# A minibinder against the Caulobacterales DUF2188 domain-containing protein

Target sequence: MALLISVAPTGDGWAVSSDVLENDLTFERGGRAEAAARSLAGRWAEKGANAEVRIFLKDGALAGRILHPAYGRPEVLAG

Starting binder: SGKSAKELKEELYERFFFRQSNDEEAENPELAKRMEKARKFAKKKVKEIEKEIDEEVPDEEDEKAKEKIEDKIDDAWDAVIEIISKN

Co-folded model of the target and the binder:
Amino acid sequence: MALLISVAPTGDGWAVSSDVLENDLTFERGGRAEAAARSLAGRWAEKGANAEVRIFLKDGALAGRILHPAYGRPEVLAG
Amino acid sequence: SGKSAKELKEELYERFFFRQSNDEEAENPELAKRMEKARKFAKKKVKEIEKEIDEEVPDEEDEKAKEKIEDKIDDAWDAVIEIISKN
């Protein structure tokens, strides 16, 4: 299955989390967090892993899913 | 190794991919309304920033121009999230 990378707000910022990260990456701005998650997903995709970035809102709702196919370009998932 | 205007535009487009629908949107009419509003806003901002990349980043080595564009992309992304978040 795909490597999951989550982008979510925290109390005073944003965090990127994943099984491949020993510790969450923390950011003051959501755009910076999303950019870091996208870069991480891309690096894993270049190594032949499918990766998926999930973006969450403060209330826990899922705002989006972006698939980074192994050796491919990112694409948005409908469901 | 330098990032081109084309590569900056590709990054811009990819960063707004979360505008697609998801299962929660299908089951939540208020979220769906905010997502559609956010998609329209994002589409407008993407066009604006694409134009600015063409005008401001003719030289891949211009770190000031790239930093300005990155700030605008981050501002737009944060604004999209605000729209989706019931503000």

All structures and effects on binding described here were predicted by computer, and none was measured in a laboratory.

## Helix 1 against the target's helix

The first step swapped binder arginine 15 to alanine. In helix 1, this arginine had formed a salt bridge with target Glu34 and a hydrogen bond to the Gly31 backbone, while lying close to the target's Arg32 and Arg38. With this swap, the binder ended up binding better in the prediction, and the variant became the parent. Ala15 only grazed target Glu34 and Arg38, and binder Glu11 gained a salt bridge with target Arg32. Removing a positive charge from between two arginines probably outweighed the bonds given up.

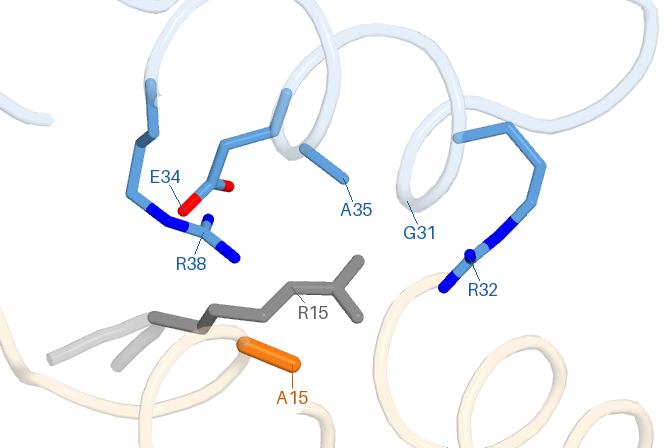
Arginine 15 to alanine near target Gly31, Arg32, Glu34 and Arg38, with the old side chain gray, the new one orange and target residues blue. These views use one predicted model apiece and draw its polar contacts as dashes; the discussion ignores those that don't recur across predictions.

## Helix 3 and the loop after helix 1

The next step combined aspartate 71 to glutamate with serine 85 to valine. These helix 3 residues had lightly brushed target Arg29 and Leu57, respectively. The predicted call was sharply reduced binding, and the parent stayed. The variant could not be placed reliably on the target, and such faint original contacts did not explain why.

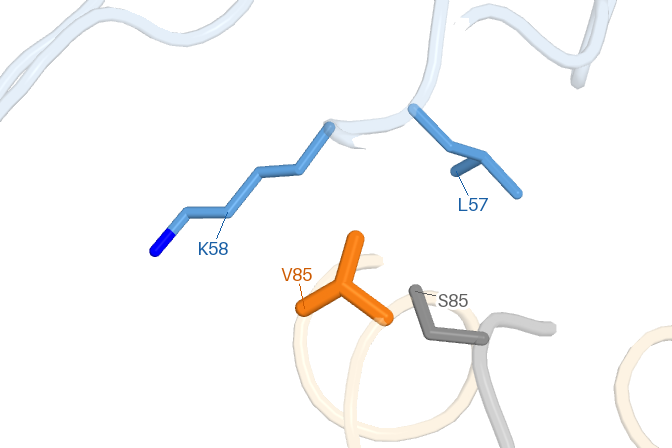
Serine 85 to valine beside target Leu57 and Lys58.

Glutamine 20 to valine, glutamate 24 to aspartate and aspartate 74 to asparagine came together. Binder Gln20 had no lasting contact, Glu24 in the loop had hydrogen-bonded to the backbone of target Leu62, and Asp74 in helix 3 had formed a salt bridge with target Arg32. This variant was a weaker predicted binder than the parent and was dropped. Val20 stayed clear of the target, the shorter Asp24 lost its hold, and Asn74 hydrogen-bonded to the Arg32 backbone instead of pairing with its charge. Either loss could have contributed.

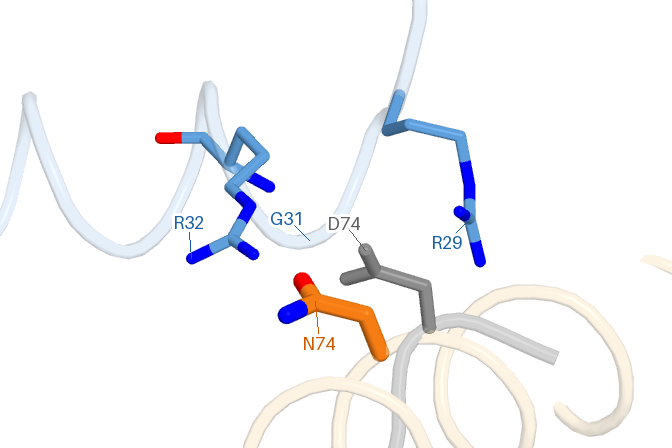
Aspartate 74 to asparagine beside target Arg29, Gly31 and Arg32.

Asparagine 22 to leucine altered a loop residue that had just reached target Leu62 and Ala63. There was reason to expect neither stronger nor weaker binding, so the parent was kept. Leu22 merely skimmed target Ala63 and Gly64, apparently burying too little surface to matter.

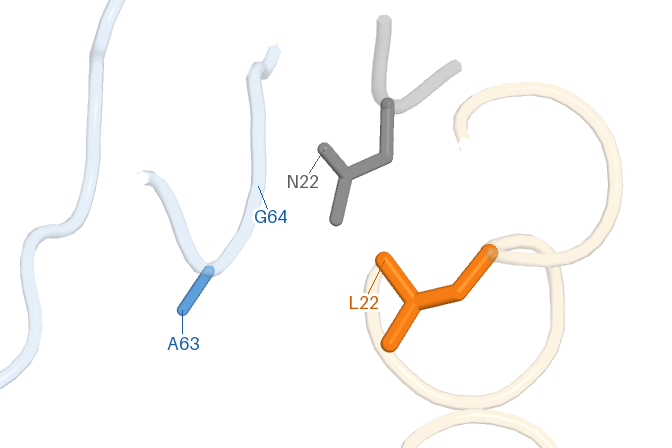
Asparagine 22 to leucine near target Ala63 and Gly64, with the old binder laid onto the new pose.

Tryptophan 77 to threonine replaced a helix 3 side chain that had lain across target Trp14, Gly30, Gly31, Glu34 and Ile55 and hydrogen-bonded to Glu34. With threonine in place, the binder was predicted to bind far more loosely, and the swap was discarded. No dependable binding arrangement emerged. Glycines leave room for a broad ring to lie against the backbone, and a small threonine presumably could not cover that surface.

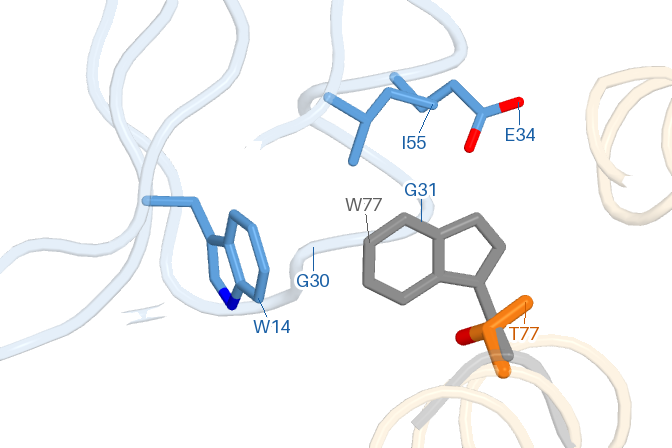
Tryptophan 77 to threonine, laid onto the parent's pose, among target Trp14, Gly30, Gly31, Glu34 and Ile55.

## Acidic residues facing the target's arginines

Aspartate 74 to threonine changed the residue that had rested on target Arg29 and Arg32 and paired with the latter's charge. The prediction flagged a possible lack of effect on affinity, and the parent stood. Thr74 touched both arginines and target Gly31. The binder shifted, and its Asp71 formed a salt bridge with Arg32, perhaps compensating for those lost from positions 11 and 74.

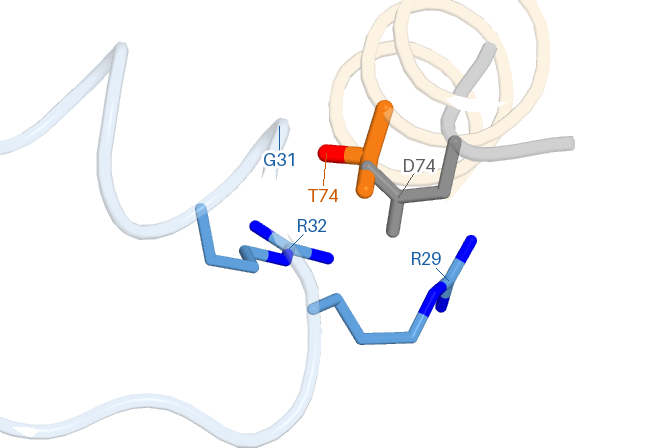
Aspartate 74 to threonine beside target Arg29, Gly31 and Arg32.

Glutamate 14 to alanine shortened a helix 1 residue that had met target Arg38 through a salt bridge and a backbone hydrogen bond. The binder ended up with about the same predicted binding, and the swap was not kept. Ala14 retained the backbone bond, suggesting that the salt bridge had added little overall.

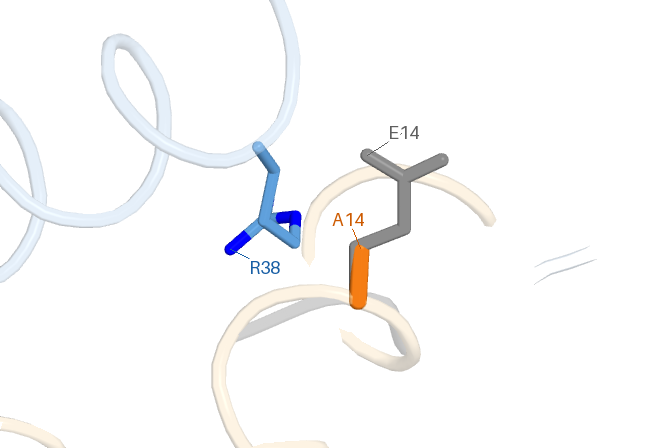
Glutamate 14 to alanine beside target Arg38.

## The loop and neighboring helices along the target's strand

One step joined glutamine 20 to methionine, glutamate 24 to phenylalanine and serine 85 to glutamate. Binder Gln20 had been clear of the target, Glu24 had touched target Leu62 and bonded to its backbone, and Ser85 had grazed target Leu57. The predicted call was enhanced binding, and all three swaps entered the parent.

The binder settled in a shifted position. Its Phe24 spread over target Leu62 through Arg65 as well as Ala78 and Gly79, and its Phe18 gained contact with Ala63 and Gly64. Binder Glu85 lay against target Leu57 and Lys58 and hydrogen-bonded to the Lys58 backbone, while Met20 made no lasting contact. Aromatic cover over small residues and a new hold at the end of helix 3 were both plausible causes, but no swap was isolated.

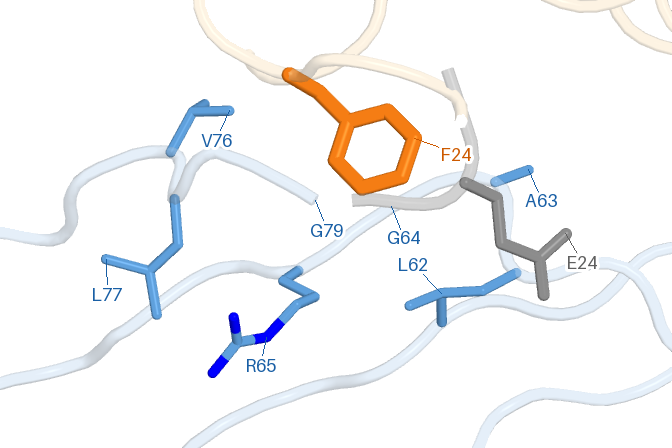
Glutamate 24 to phenylalanine near target Leu62, Ala63, Gly64, Arg65 and Gly79, with the old binder laid onto the new pose.

Aspartate 23 to leucine, methionine 35 to isoleucine and aspartate 74 to glutamine followed. Binder Asp23 had touched target Val76, Met35 in helix 2 had touched Ala63, and Asp74 had paired with Arg32. The variant was a far weaker predicted binder and was set aside. It had no trustworthy placement on the target, so the contacts could not show which swap was responsible.

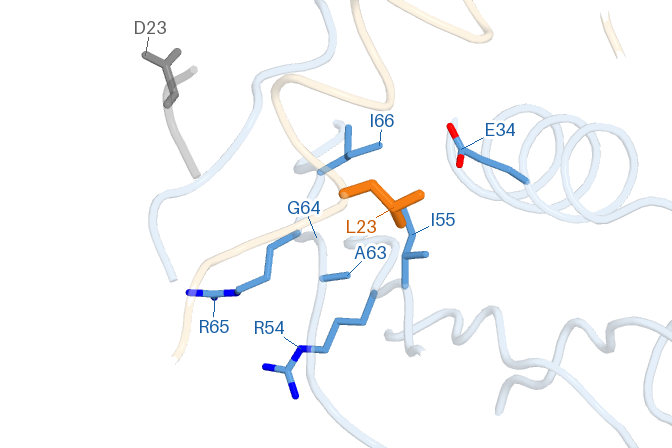
Aspartate 23 to leucine, laid onto the parent's pose, with target Ile55, Ala63, Gly64, Arg65 and Ile66.

## Salt bridges to the target's Arg32 and Arg38

Glutamate 14 to alanine and aspartate 74 to threonine were then combined, replacing residues that had formed salt bridges with target Arg38 and Arg32, respectively. There was reason to expect weaker binding, and the parent remained. Ala14 still touched Arg38, Thr74 touched target Arg29, Gly31 and Arg32, and binder Asp71 again paired with Arg32 as the binder shifted. Each swap had been neutral alone on an earlier parent. Losing both charges beside this basic patch may have been too much, though the parent had also changed.

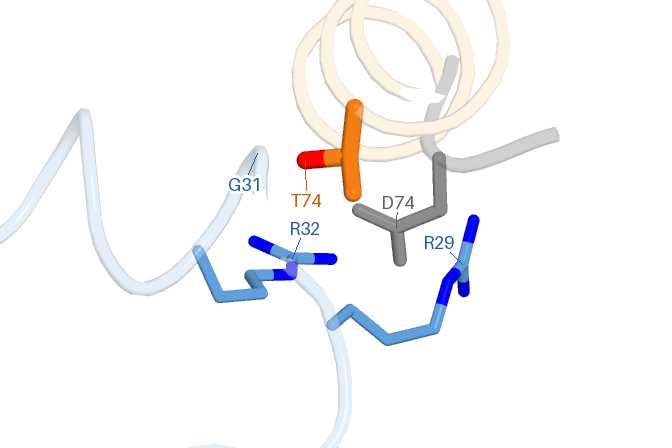
Aspartate 74 to threonine with target Arg29, Gly31 and Arg32.

## Contacts around the target's Leu57 and Ala63

The next step made three swaps: methionine 35 to phenylalanine, lysine 43 to glutamate and isoleucine 84 to leucine. Binder Met35 had touched target Ala63, Ile84 had touched Leu57, and Lys43 in helix 2 had been off the interface. With these in place, the binder was predicted to bind as before, and they were not carried forward. Phe35 and Leu84 kept the same partners, and Glu43 stayed away from the target, consistent with one nonpolar contact standing in for another.

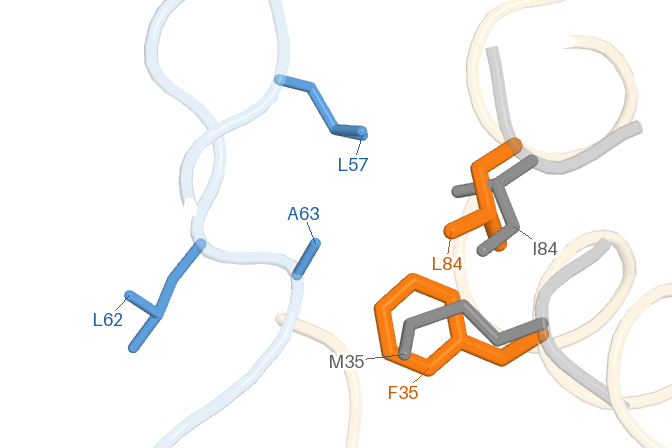
Isoleucine 84 to leucine and methionine 35 to phenylalanine near target Leu57, Leu62 and Ala63.

Aspartate 23 to leucine returned, alongside glutamate 25 to leucine and methionine 35 to lysine. The old residues had touched target Val76, Ala78 and Ala63, respectively. The prediction flagged a possible large affinity loss, and the parent was retained. Leu23 only brushed Ala63, Leu25 moved onto Val76, and Lys35 hydrogen-bonded to the Ala63 backbone. The binder shifted, and its Glu14 and Phe17 lost target Arg38. Trading two acidic loop residues for leucines while adding a positive charge may have unseated helix 1.

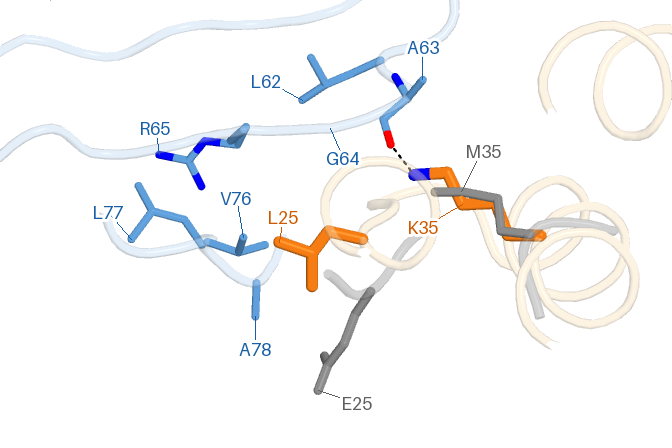
Glutamate 25 to leucine and methionine 35 to lysine near target Ala63, Val76 and Ala78.

## Helix 1 across the target's Arg38 and Ala63

Glutamate 14 to alanine was next paired with arginine 19 to threonine. Binder Glu14 had held target Arg38 by a salt bridge and a backbone hydrogen bond, and Arg19 had bonded to the backbone of target Ala63. The binder ended up with better predicted binding, and both swaps joined the parent.

Ala14 rested against Arg38, while Thr19 made no lasting contact. Binder Phe17 left Arg38 for target Ile66 and Glu75, and binder Trp77 regained target Ile55. Shorter side chains may have let these rings settle more closely. The alanine swap had been neutral earlier, but the threonine was never tried alone, so the credit stayed with the pair.

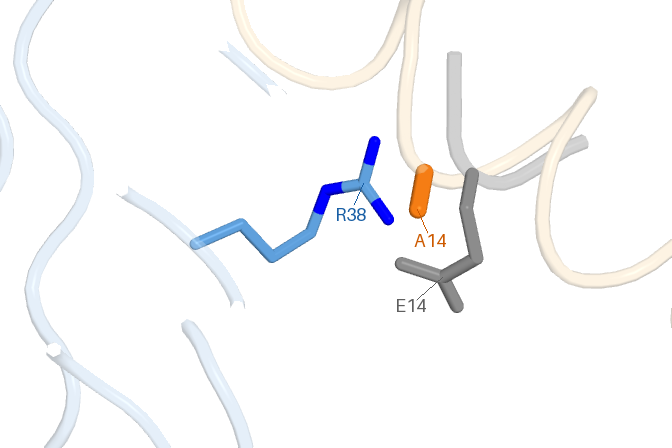
Glutamate 14 to alanine against target Arg38.

## The end of helix 3 and the loop

Isoleucine 84 to tryptophan enlarged a helix 3 residue that had rested on target Leu57. The predicted call was greatly reduced binding, and the swap was dropped. Trp84 reached target Ala63 as well as Leu57, but binder Ala14, Phe17 and Asp74 lost contact with target Arg38, Ile66 and Arg32, respectively. Since leucine had been tolerated here, the ring's bulk probably pried the binder away elsewhere.

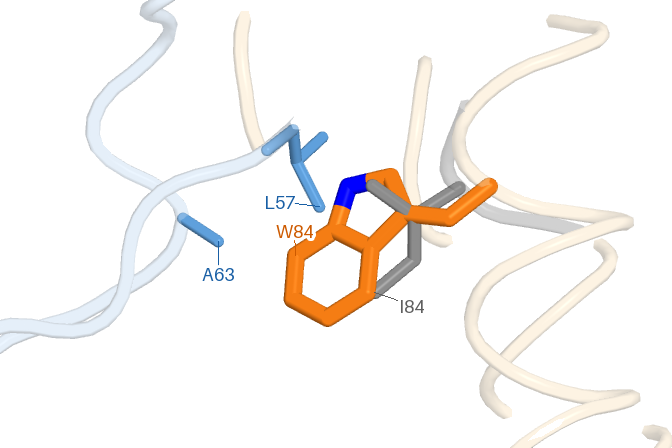
Isoleucine 84 to tryptophan beside target Leu57 and Ala63.

Aspartate 23 to tyrosine came with phenylalanine 24 to methionine. In this parent, Asp23 had touched target Ala78, and Phe24 had covered Leu62, Ala63 and Gly79. The variant was predicted to be an equally effective binder and was not adopted. Met24 had no lasting contact, but Tyr23 lay on Gly79, so one ring may have partly substituted for the other.

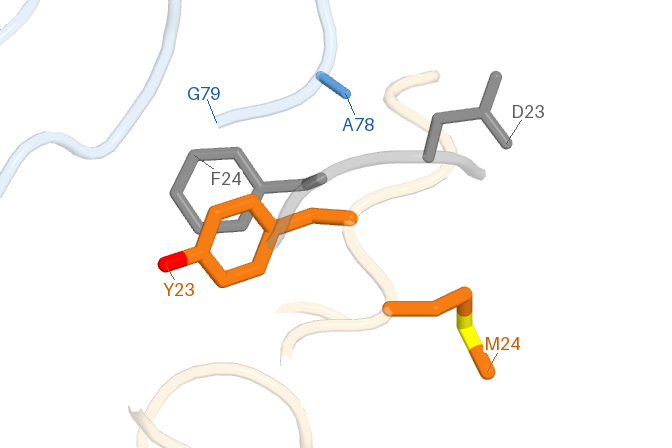
Phenylalanine 24 to methionine and aspartate 23 to tyrosine near target Ala78 and Gly79, with the old binder laid onto the new pose.

## The face of helix 1

Alanine 15 to arginine was combined with lysine 45 to isoleucine and alanine 65 to lysine. Binder Ala15 had grazed target Glu34 and Arg38, while Lys45 in helix 2 and Ala65 in helix 3 had been clear of the target. There was reason to expect much weaker binding, and the parent stayed. Arg15 recovered its bonds to target Gly31 and Glu34 but again sat near Arg38, and binder Phe17 lost target Ile66, Pro74 and Glu75. The first step made the arginine the likely cause, although Ile45 and Lys65, still off the interface, could have affected the fold.

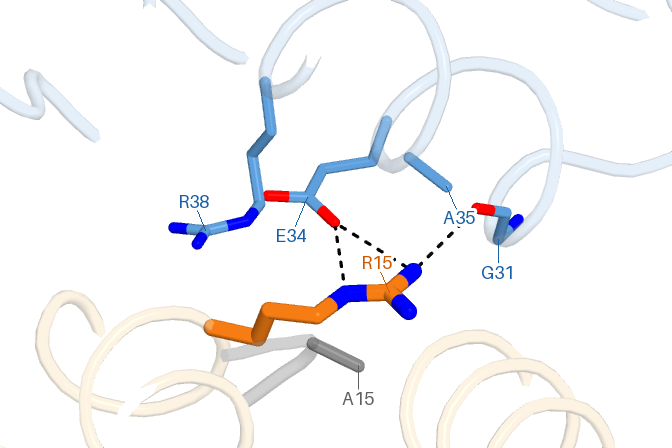
Alanine 15 to arginine among target Gly31, Glu34, Ala35 and Arg38.

Phenylalanine 18 to valine accompanied phenylalanine 24 to methionine. Binder Phe18 had covered target Ile55, Ala63, Gly64 and Ile66, and Phe24 had covered Leu62, Ala63 and Gly79. With both swaps, the binder was predicted to bind more loosely, and neither was kept. Val18 held only the isoleucines, Met24 held only Gly79, and binder Phe17 lost Ile66. Reduced aromatic cover over the strand was a likely reason, though the swaps' shares could not be separated.

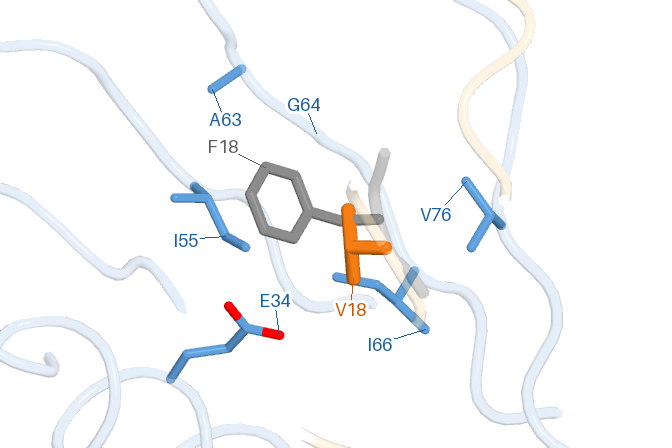
Phenylalanine 18 to valine near target Ile55, Ala63, Gly64 and Ile66.

Alanine 15 to lysine, made alone, revisited the residue that had lightly met target Glu34 and Arg38. The prediction flagged a possible affinity loss, so alanine stayed. Like arginine, Lys15 formed a salt bridge with Glu34 and bonded to the target's Gly31 backbone, but it lay near target Arg32 and Arg38, and binder Asp74 lost its close fit against Arg32. Both long, positive side chains thus seemed to cost more in repulsion or crowding than their bonds returned.

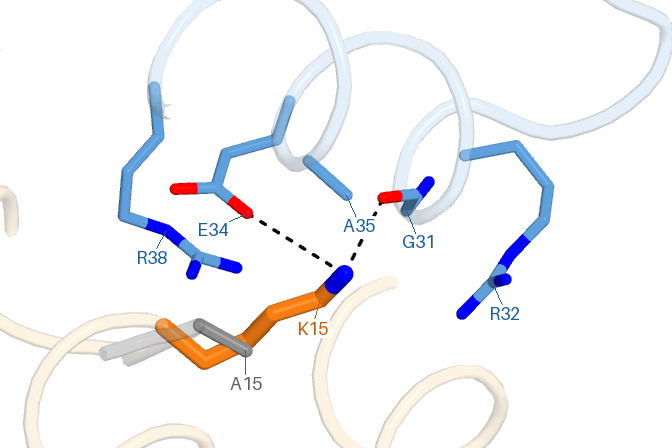
Alanine 15 to lysine among target Gly31, Arg32, Glu34 and Arg38.

## What the target wants from a binder

The best design came from the step pairing glutamate 14 to alanine with arginine 19 to threonine, and it also carried Ala15, Met20, Phe24 and Glu85. It was predicted to bind far better than the starting binder, with a confidently modelled interface.

Its sequence: SGKSAKELKEELYAAFFFTMSNDFEAENPELAKRMEKARKFAKKKVKEIEKEIDEEVPDEEDEKAKEKIEDKIDDAWDAVIEIIEKN

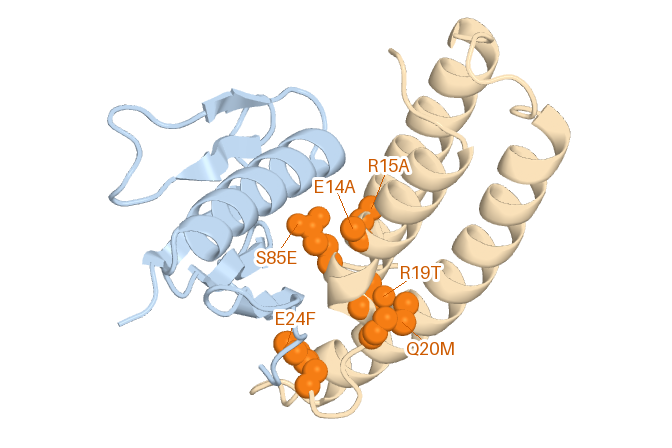
The whole final complex, with the target pale blue, the binder pale orange and side chains that differ from the start as orange spheres.

The predictions favored aromatic rings over the target's small and nonpolar residues. The clearest case was binder Trp77, on target Trp14, Gly30, Gly31, Glu34 and Ile55. Binder Phe18 covered Ile55, Ala63, Gly64 and Ile66, and Phe17 covered Ile66 and Pro74 through Val76. Binder Phe24 lay over Leu62, Ala63 and Gly79, though it could be given up when tyrosine occupied position 23. Around target Leu57, the favored design used medium aliphatic side chains at binder positions 81 and 84, with Glu85 reaching the target's Lys58 backbone.

Along the target's arginines, the predictions favored acidic partners: binder Glu11 for Arg32 and Arg38, Asp74 for Arg32, and Asp75 and Asp78 for Arg29. A single salt bridge could be spared, and alanine suited binder positions 14 and 15, the former alongside Thr19.

They argued against a long positive side chain at binder position 15, a bulky ring at 84, a small residue at 77, and removing the charges at 14 and 74 together. Leucine at 23 together with changes at 35 also fared badly, although those swaps were never isolated.